# Editing a nanobody against an archaeal phage tail assembly protein

The target is a phage tail assembly protein from an archaeon, or possibly one domain of it.

Target sequence: MGSLERFLGKSKEIVIDGDKITLQPLKVKEMAEFNIKEPTPEQENALVKAMINLSIFGTSDKEIDELPLSVALQLIEEISKFNGFTDERVTKITEALRKRKSGK

The binding site spans helices and loops, combining hydrophobic residues (F34, I36, A46, L47, A50, L54) with charged ones (K27, K29, E30, E33).

Starting nanobody: DVQLVESGGGLVQPGGSLRLSCAASGDLSTFNIAGWYRQAPGKQRELVATILTSGLPNYADSVKGRFTISRDNAKNTVYLQMNSLRPEDTAVYYCNARRKTESGDTDEYWGQGTLVTVSS

Predicted starting complex, target first:
Amino acid sequence: MGSLERFLGKSKEIVIDGDKITLQPLKVKEMAEFNIKEPTPEQENALVKAMINLSIFGTSDKEIDELPLSVALQLIEEISKFNGFTDERVTKITEALRKRKSGK
Amino acid sequence: DVQLVESGGGLVQPGGSLRLSCAASGDLSTFNIAGWYRQAPGKQRELVATILTSGLPNYADSVKGRFTISRDNAKNTVYLQMNSLRPEDTAVYYCNARRKTESGDTDEYWGQGTLVTVSS
């Protein structure tokens, strides 16, 4: 890891609805462990919560479940942008969130 | 400082079952990911299964359909139910738990391992 050390620990500050939030990068190891082929909507929702939990210190599943949808979508968009996710992946994730809200 | 203690290993015949337990000395719910890894003699340690705080599991292809990971946060324990065991599952099994710190570093803890031997 020595030659790649300059890339470690680089966080990003974002602003959502006037509040400052610090994002930590998702790590390659974390992404490999979330590799579920063709996840169900329930699995995708759990993966979304994991993305937020790993990106923002001190969050819980219960806090995330109580977020307004608009805030959750903004967080996912910012996390995805920070980590370089493709537009297709972002669309899949946000559709899972919208489907969860509409199907309940 | 969290300690992880595995139990439930032993000798079993092919086709048999074992249930591994990993007791955490601290609050397991603070860990984003917990899981089981294994290391056979002369091989690198490999992932067996992970489980998120939500209960979502992920499995290595070699164990899908045969192994089930679960967690009981109230008991601070992670379980691995191993069914249809094969000689190739023989290994030392290690419990692992990880959490992201505020600075973005990872706190990672390992148990001492429990031996599983699958042999006729």

The nanobody meets the hydrophobic patch mainly through its second binding loop, CDR2, and the charges mainly through CDR3. Both chains are numbered sequentially, without an antibody scheme. However plausible, all structures and binding effects here are computed, not measured. Each trial edits the template, meaning the best nanobody so far, and edits carry forward only where stated.

1. E102→I weakens the modelled interaction. In CDR3, E102 rests against target F57 and makes a backbone hydrogen bond to target Q24. The variant cannot be placed reliably, so its contacts are unknown, but isoleucine's branching near the backbone may suit this loop poorly.

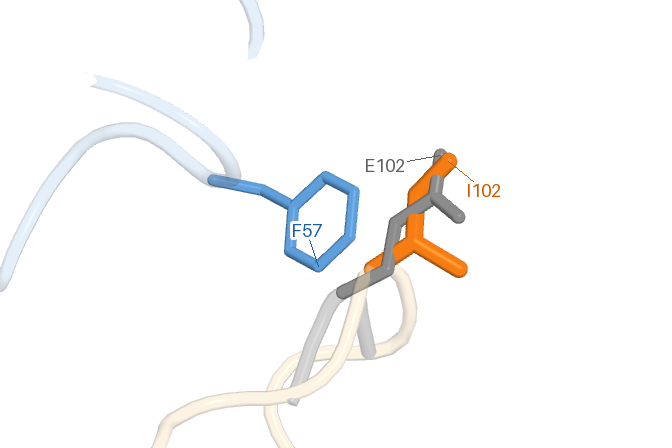
E102→I beside target F57, with the old side chain gray, the new one orange and the target's residues blue. Throughout, dashed lines are the polar contacts of just the one model drawn; the text counts only contacts that most of the models share.

2. I33→H is predicted to be neutral. In CDR1, isoleucine only grazes target E33 and F34, whereas histidine hydrogen-bonds to target E33 and meets L54. Binder Y37 and T50 lose their contacts with that glutamate, so gains and losses may cancel.

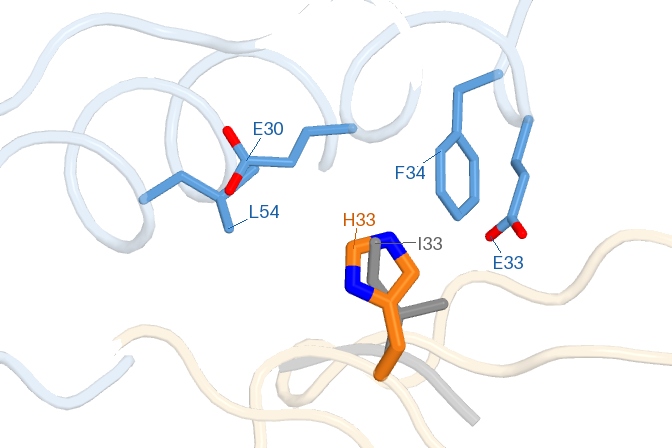
I33→H with target E30, E33, F34 and L54.

3. With T53→S and K100→R, the modelled interaction gets stronger, and both edits enter the template. Binder position 53 stays in marginal contact with target N53 and D61. Arginine keeps lysine's salt bridge to target E30 and hydrogen bonds to the P25 and L54 backbones, and adds packing against L54. Its broad, charged tip may bridge these partners better, though this trial does not separate the edits.

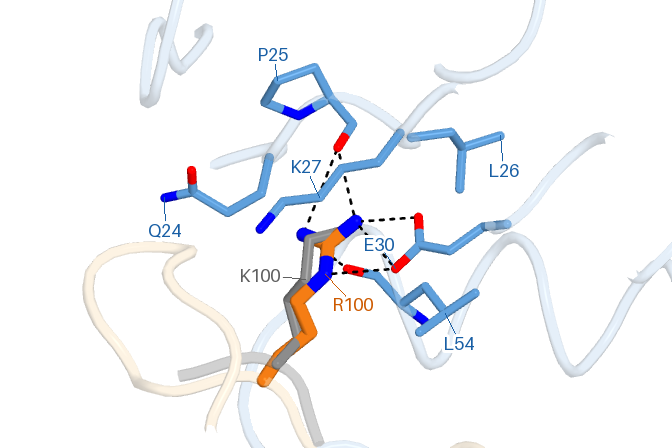
K100→R with target P25, K27, E30 and L54.

4. T50→Y is expected to give a weaker binder. The small CDR2 threonine lies against target E33, and the tyrosine variant has no dependable placement. There may be too little room for a ring.

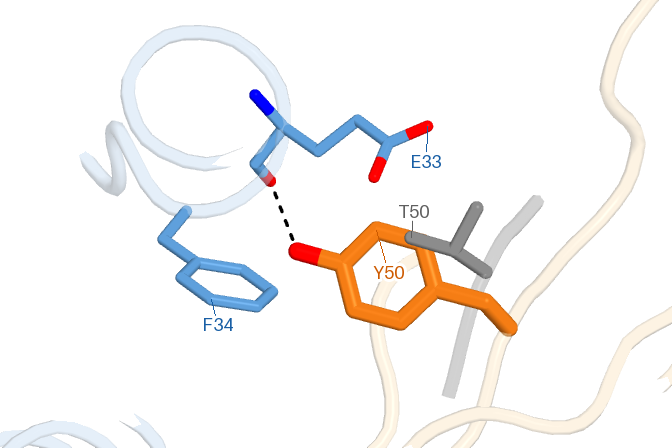
T50→Y beside target E33 and F34.

5. Together, S53→A, S54→L and T101→D are predicted to be strongly deleterious. In the template, S54 makes a backbone hydrogen bond to target D61, S53 skims target N53 and D61, and T101 skims target F57. The new arrangement is uncertain, and the effects of lost hydroxyls, extra bulk and added charge cannot be separated.

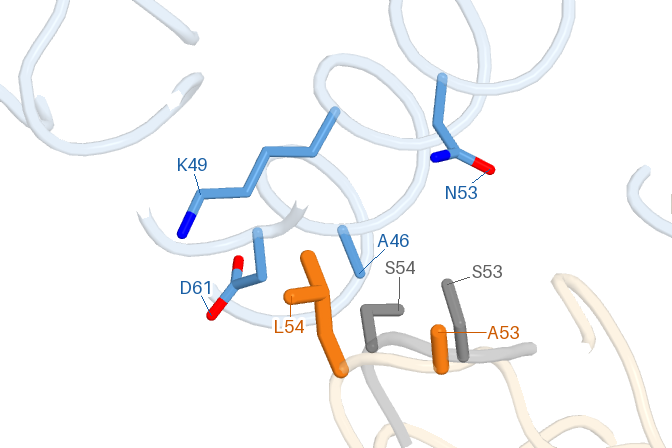
S54→L and S53→A with target A46, K49, N53 and D61.

6. T30→I, A34→L and N58→S leave predicted binding about the same. Binder positions 30 and 34 make no lasting target contact before or after. Serine 58 lies against target E33, giving up asparagine's hydrogen bond to its backbone. Binder Y37 also loses a hydrogen bond, but new ones from T50, S53 and S54 may compensate.

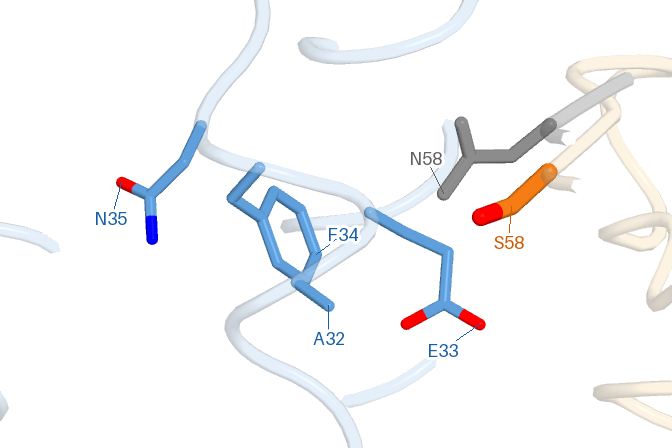
N58→S with target A32, E33, F34 and N35.

7. I33→N with R100→E makes the modelled interaction much weaker. The template's I33 touches target F34, and its R100 pairs with target E30. No trustworthy complex emerges for the variant. Glutamate would probably repel target E30 and cannot donate arginine's hydrogen bonds, although I33→N may also contribute.

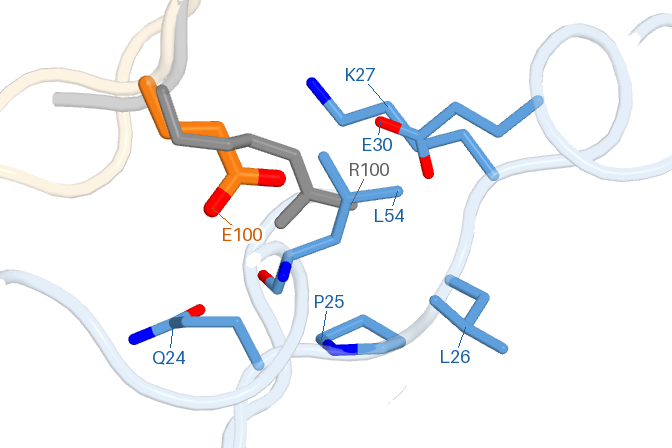
R100→E, overlaid on the template's pose, with target P25, K27, E30 and L54.

8. A much weaker binder is expected from S53→K, R98→P and R100→Y. The edits remove the CDR3 arginines that form salt bridges with target E33 and E30, and put a long side chain at lightly engaged binder position 53. Proline could also distort the loop, but the variant's placement is too doubtful to tell.

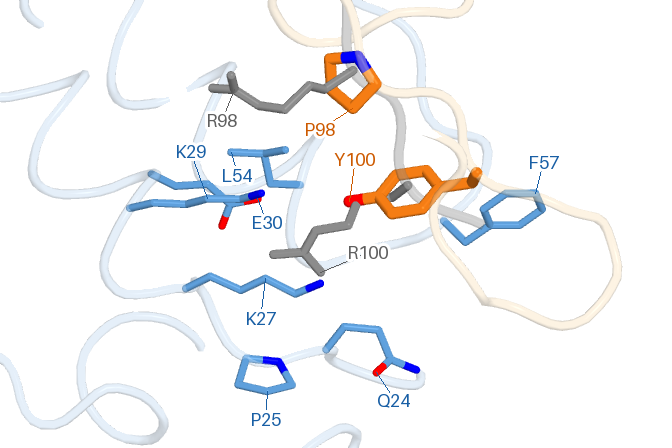
R100→Y and R98→P, overlaid on the template's pose, with target K27, K29, E30 and L54.

9. L52→F is predicted to be strongly beneficial and joins the template. In CDR2, leucine contacts only target F34, while phenylalanine reaches target E33, F34, A50 and L54. Binder S53 and S54 gain hydrogen bonds to target N53 and the A46 backbone, while binder Y37 and N58 lose theirs to target E33. The larger, flat ring appears to fill the hydrophobic patch and seat the loop better.

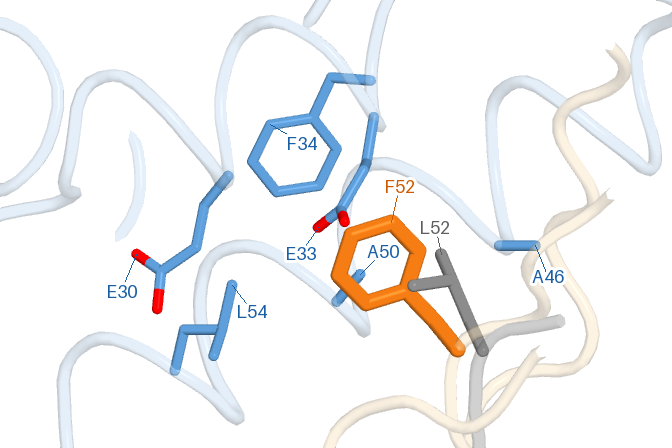
L52→F with target E33, F34, A50 and L54.

10. The modelled interaction weakens sharply with S54→L, R100→L and E102→D. In the template, these positions bond to target A46, E30 and Q24, respectively; the variant's contacts are unresolved. Leucine side chains form neither hydrogen bonds nor salt bridges, and aspartate shortens the reach toward target F57. Any of these could matter.

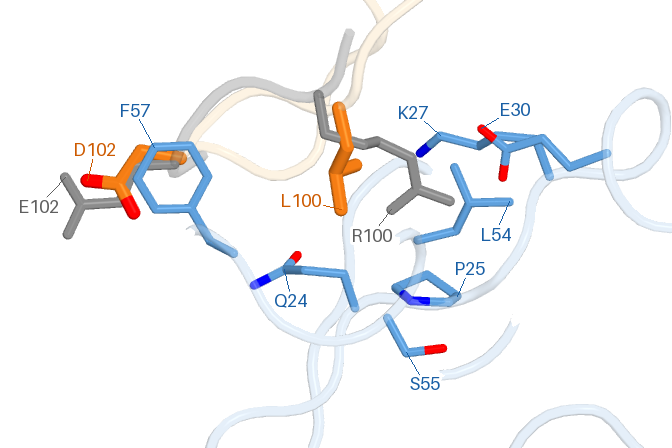
R100→L and E102→D with target Q24, E30, L54 and F57.

11. T30→S and P57→M are predicted to make little difference. Binder position 30 still has no steady partner, and position 57 only brushes target I36 before and after. Both seem peripheral enough to tolerate these substitutions.

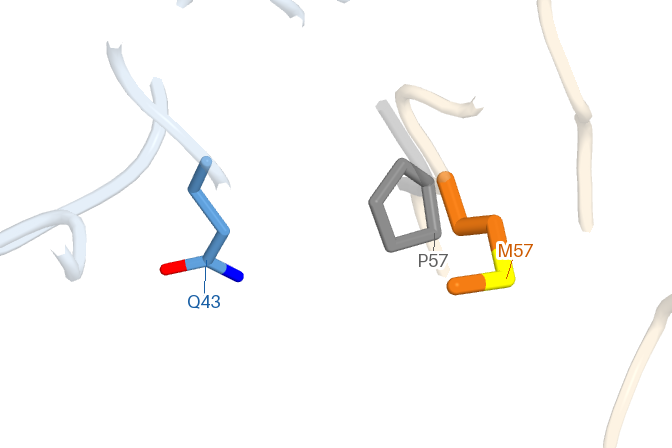
P57→M near target Q43.

12. L28→I, R99→Q and D105→L yield what is expected to be a stronger binder, which becomes the template. In CDR3, an aspartate that hardly reaches target K27 gives way to a leucine resting on target L8. This hydrophobic contact may outweigh binder T106's lost hydrogen bond to target K27. Binder positions 28 and 99 make no persistent contact but could contribute indirectly.

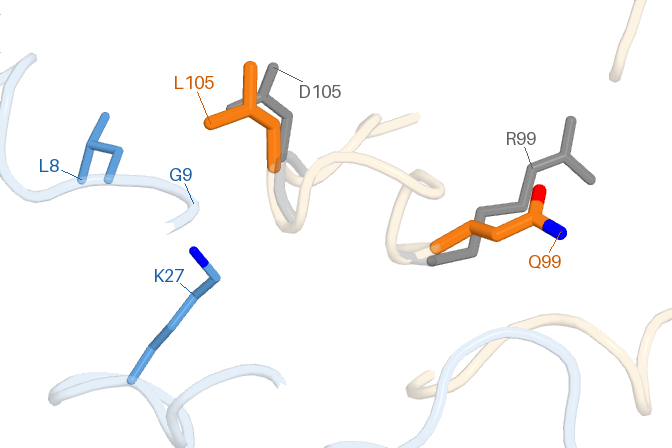
D105→L and R99→Q with target L8, G9 and K27.

13. L56→N plus R100→K is predicted to be highly deleterious. The template's L56 nestles among target F34, I36, Q43, A46 and L47, a mostly nonpolar setting that probably suits asparagine poorly. Lysine keeps the charge facing target E30 but offers fewer hydrogen-bond donors. The variant has no reliable pose, and neither edit is isolated.

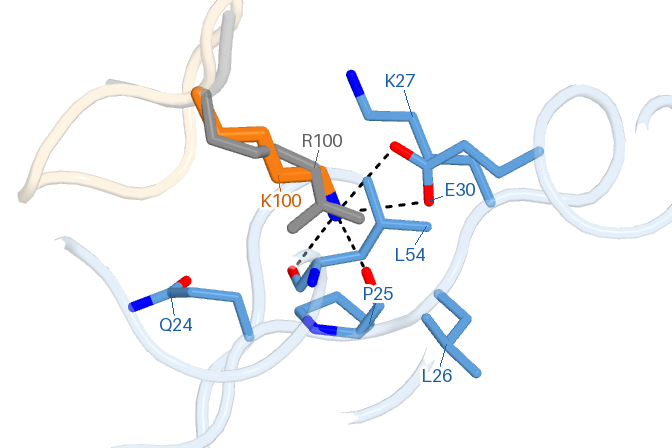
R100→K with target Q24, P25, E30 and L54.

14. With P57→W, the modelled interaction gets weaker. Proline scarcely meets target I36, while tryptophan lies against target Q43 and makes a backbone hydrogen bond to it. Elsewhere, binder R100 loses its bond to target Q24. The contacts do not clearly explain the result.

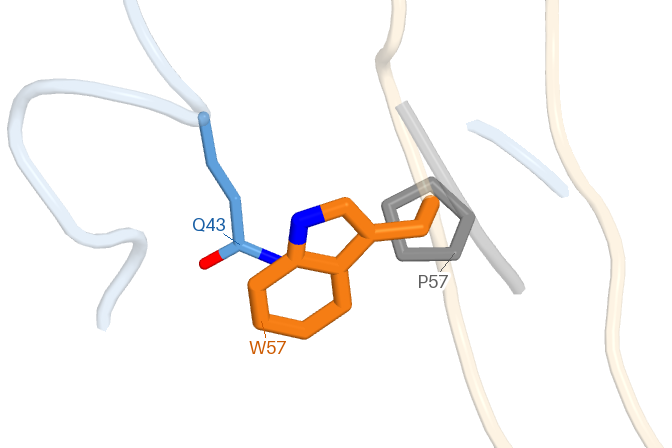
P57→W near target Q43.

15. F52→W, R98→Q and T106→D are expected to weaken binding greatly. Tryptophan retains the hydrophobic partners, and aspartate gains salt bridges to target K27 and K29, though it sits near the like-charged E30. Glutamine forfeits the salt bridge to target E33, and binder R100 loses hydrogen bonds to target Q24 and P25. The new charge pairs apparently cannot make up for the disturbed network.

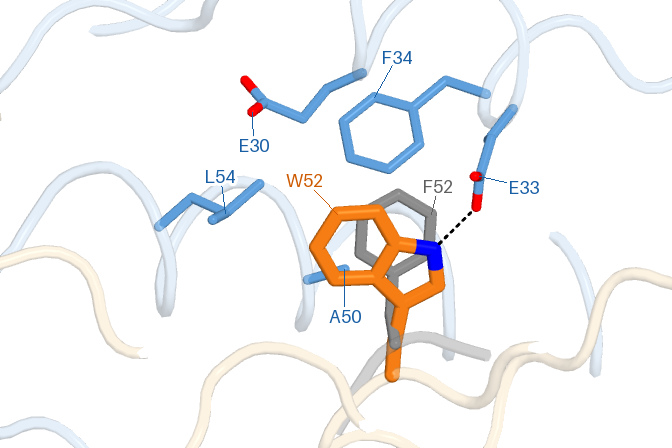
F52→W with target E30, E33, F34, A50 and L54.

16. The modelled interaction holds roughly steady with I33→V, L56→F and L105→F. Valine loosens the contact with target L54, binder F56 keeps leucine's partners, and binder F105 reaches target M1 as well as L8. These positions seem to accept some variation in size when they stay hydrophobic.

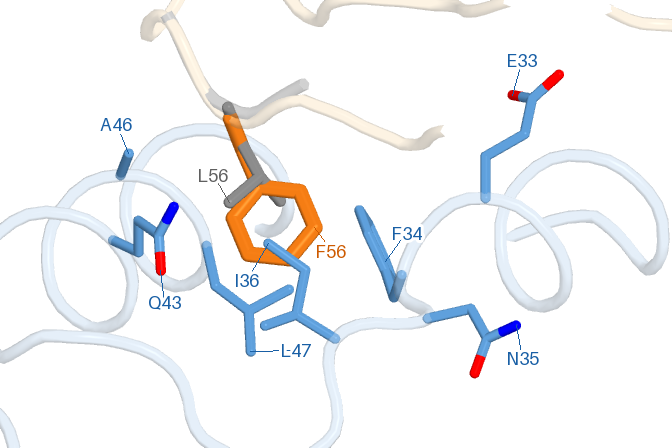
L56→F with target F34, I36, Q43, A46 and L47.

17. R100→K and E102→R are predicted to be deleterious together. Lysine preserves the salt bridge to target E30 and the bonds to the target backbone, but lacks arginine's hydrogen bond to target Q24. Binder R102 keeps glutamate's contacts, which suggests that the cost lies at position 100.

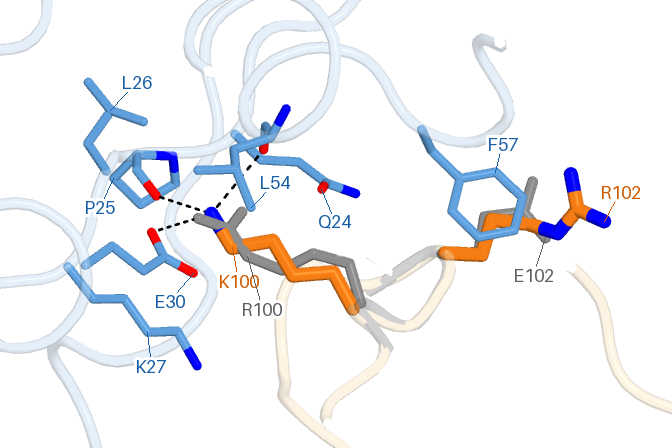
R100→K and E102→R with target Q24, E30, L54 and F57.

18. E102→R alone is predicted to be neutral. The backbone bond to target Q24 and the contact with target F57 survive the charge reversal, so a long side chain may matter more here than its charge. This also points to R100→K as the liability in trial 17.

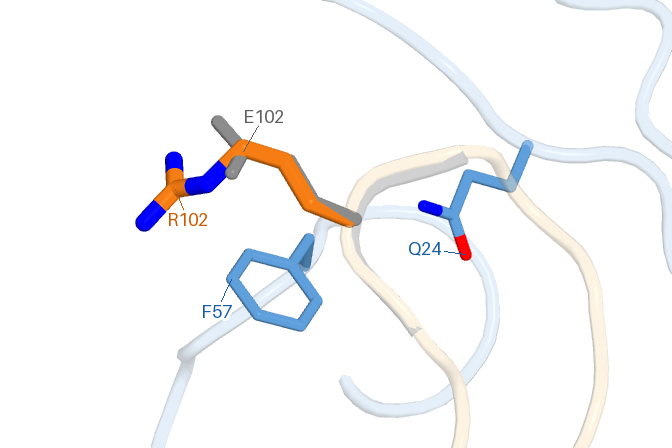
E102→R with target Q24 and F57.

19. N32→I makes for a much weaker modelled interaction. Both side chains touch target L54 from CDR1, but only asparagine hydrogen-bonds to target N53. Binder R100 also loses its bond to target Q24, so the small polar residue may help align the wider interface.

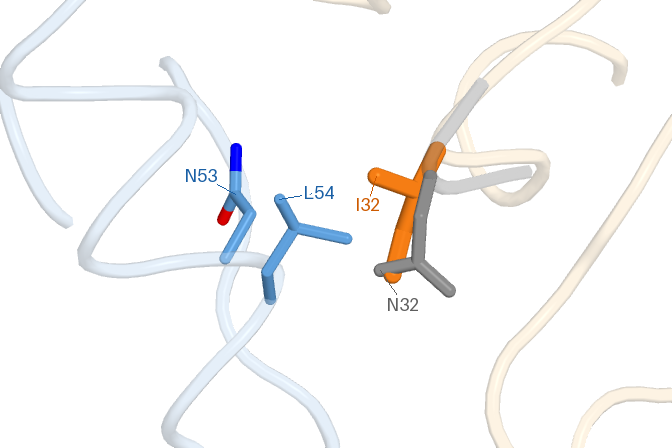
N32→I with target N53 and L54.

The best design comes from trial 12 and is predicted to bind much more strongly than the start, with a confidently modelled interface. It carries L28→I, L52→F, T53→S, R99→Q, K100→R and D105→L.

Final nanobody: DVQLVESGGGLVQPGGSLRLSCAASGDISTFNIAGWYRQAPGKQRELVATIFSSGLPNYADSVKGRFTISRDNAKNTVYLQMNSLRPEDTAVYYCNARQRTESGLTDEYWGQGTLVTVSS

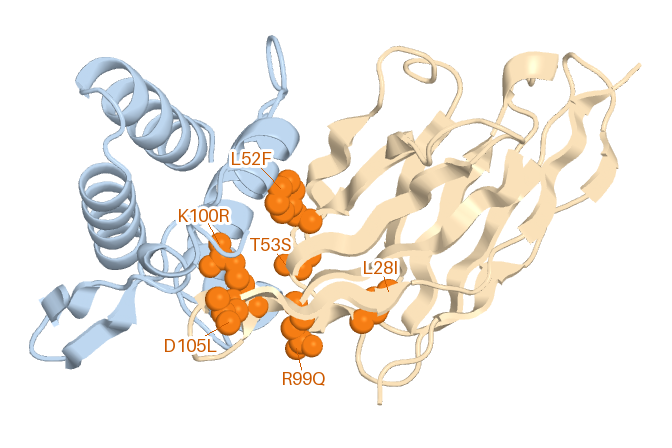
The final complex, with the target pale blue, the binder pale orange and side chains that differ from the start as orange spheres.

Against this target, the predictions favor a hydrophobic CDR2 bordered by small polar residues. Phenylalanine at binder position 52, the clearest single gain, covers target F34, A50 and L54, while leucine or phenylalanine at 56 covers the adjoining surface. Binder N32, S53 and S54 supply hydrogen bonds to target N53 and the A46 backbone.

In CDR3, they favor R100 for target E30, Q24 and the nearby backbone, and probably R98 for target E33. Binder position 102 accepts glutamate or arginine, and a hydrophobic residue at 105 appears to suit target L8.

The predictions argue against isoleucine at binder positions 32 and 102, tyrosine at 50 and tryptophan at 57. Replacing R98 or R100, making position 56 polar or putting leucine at 54 also looks costly, although that evidence comes from combined edits.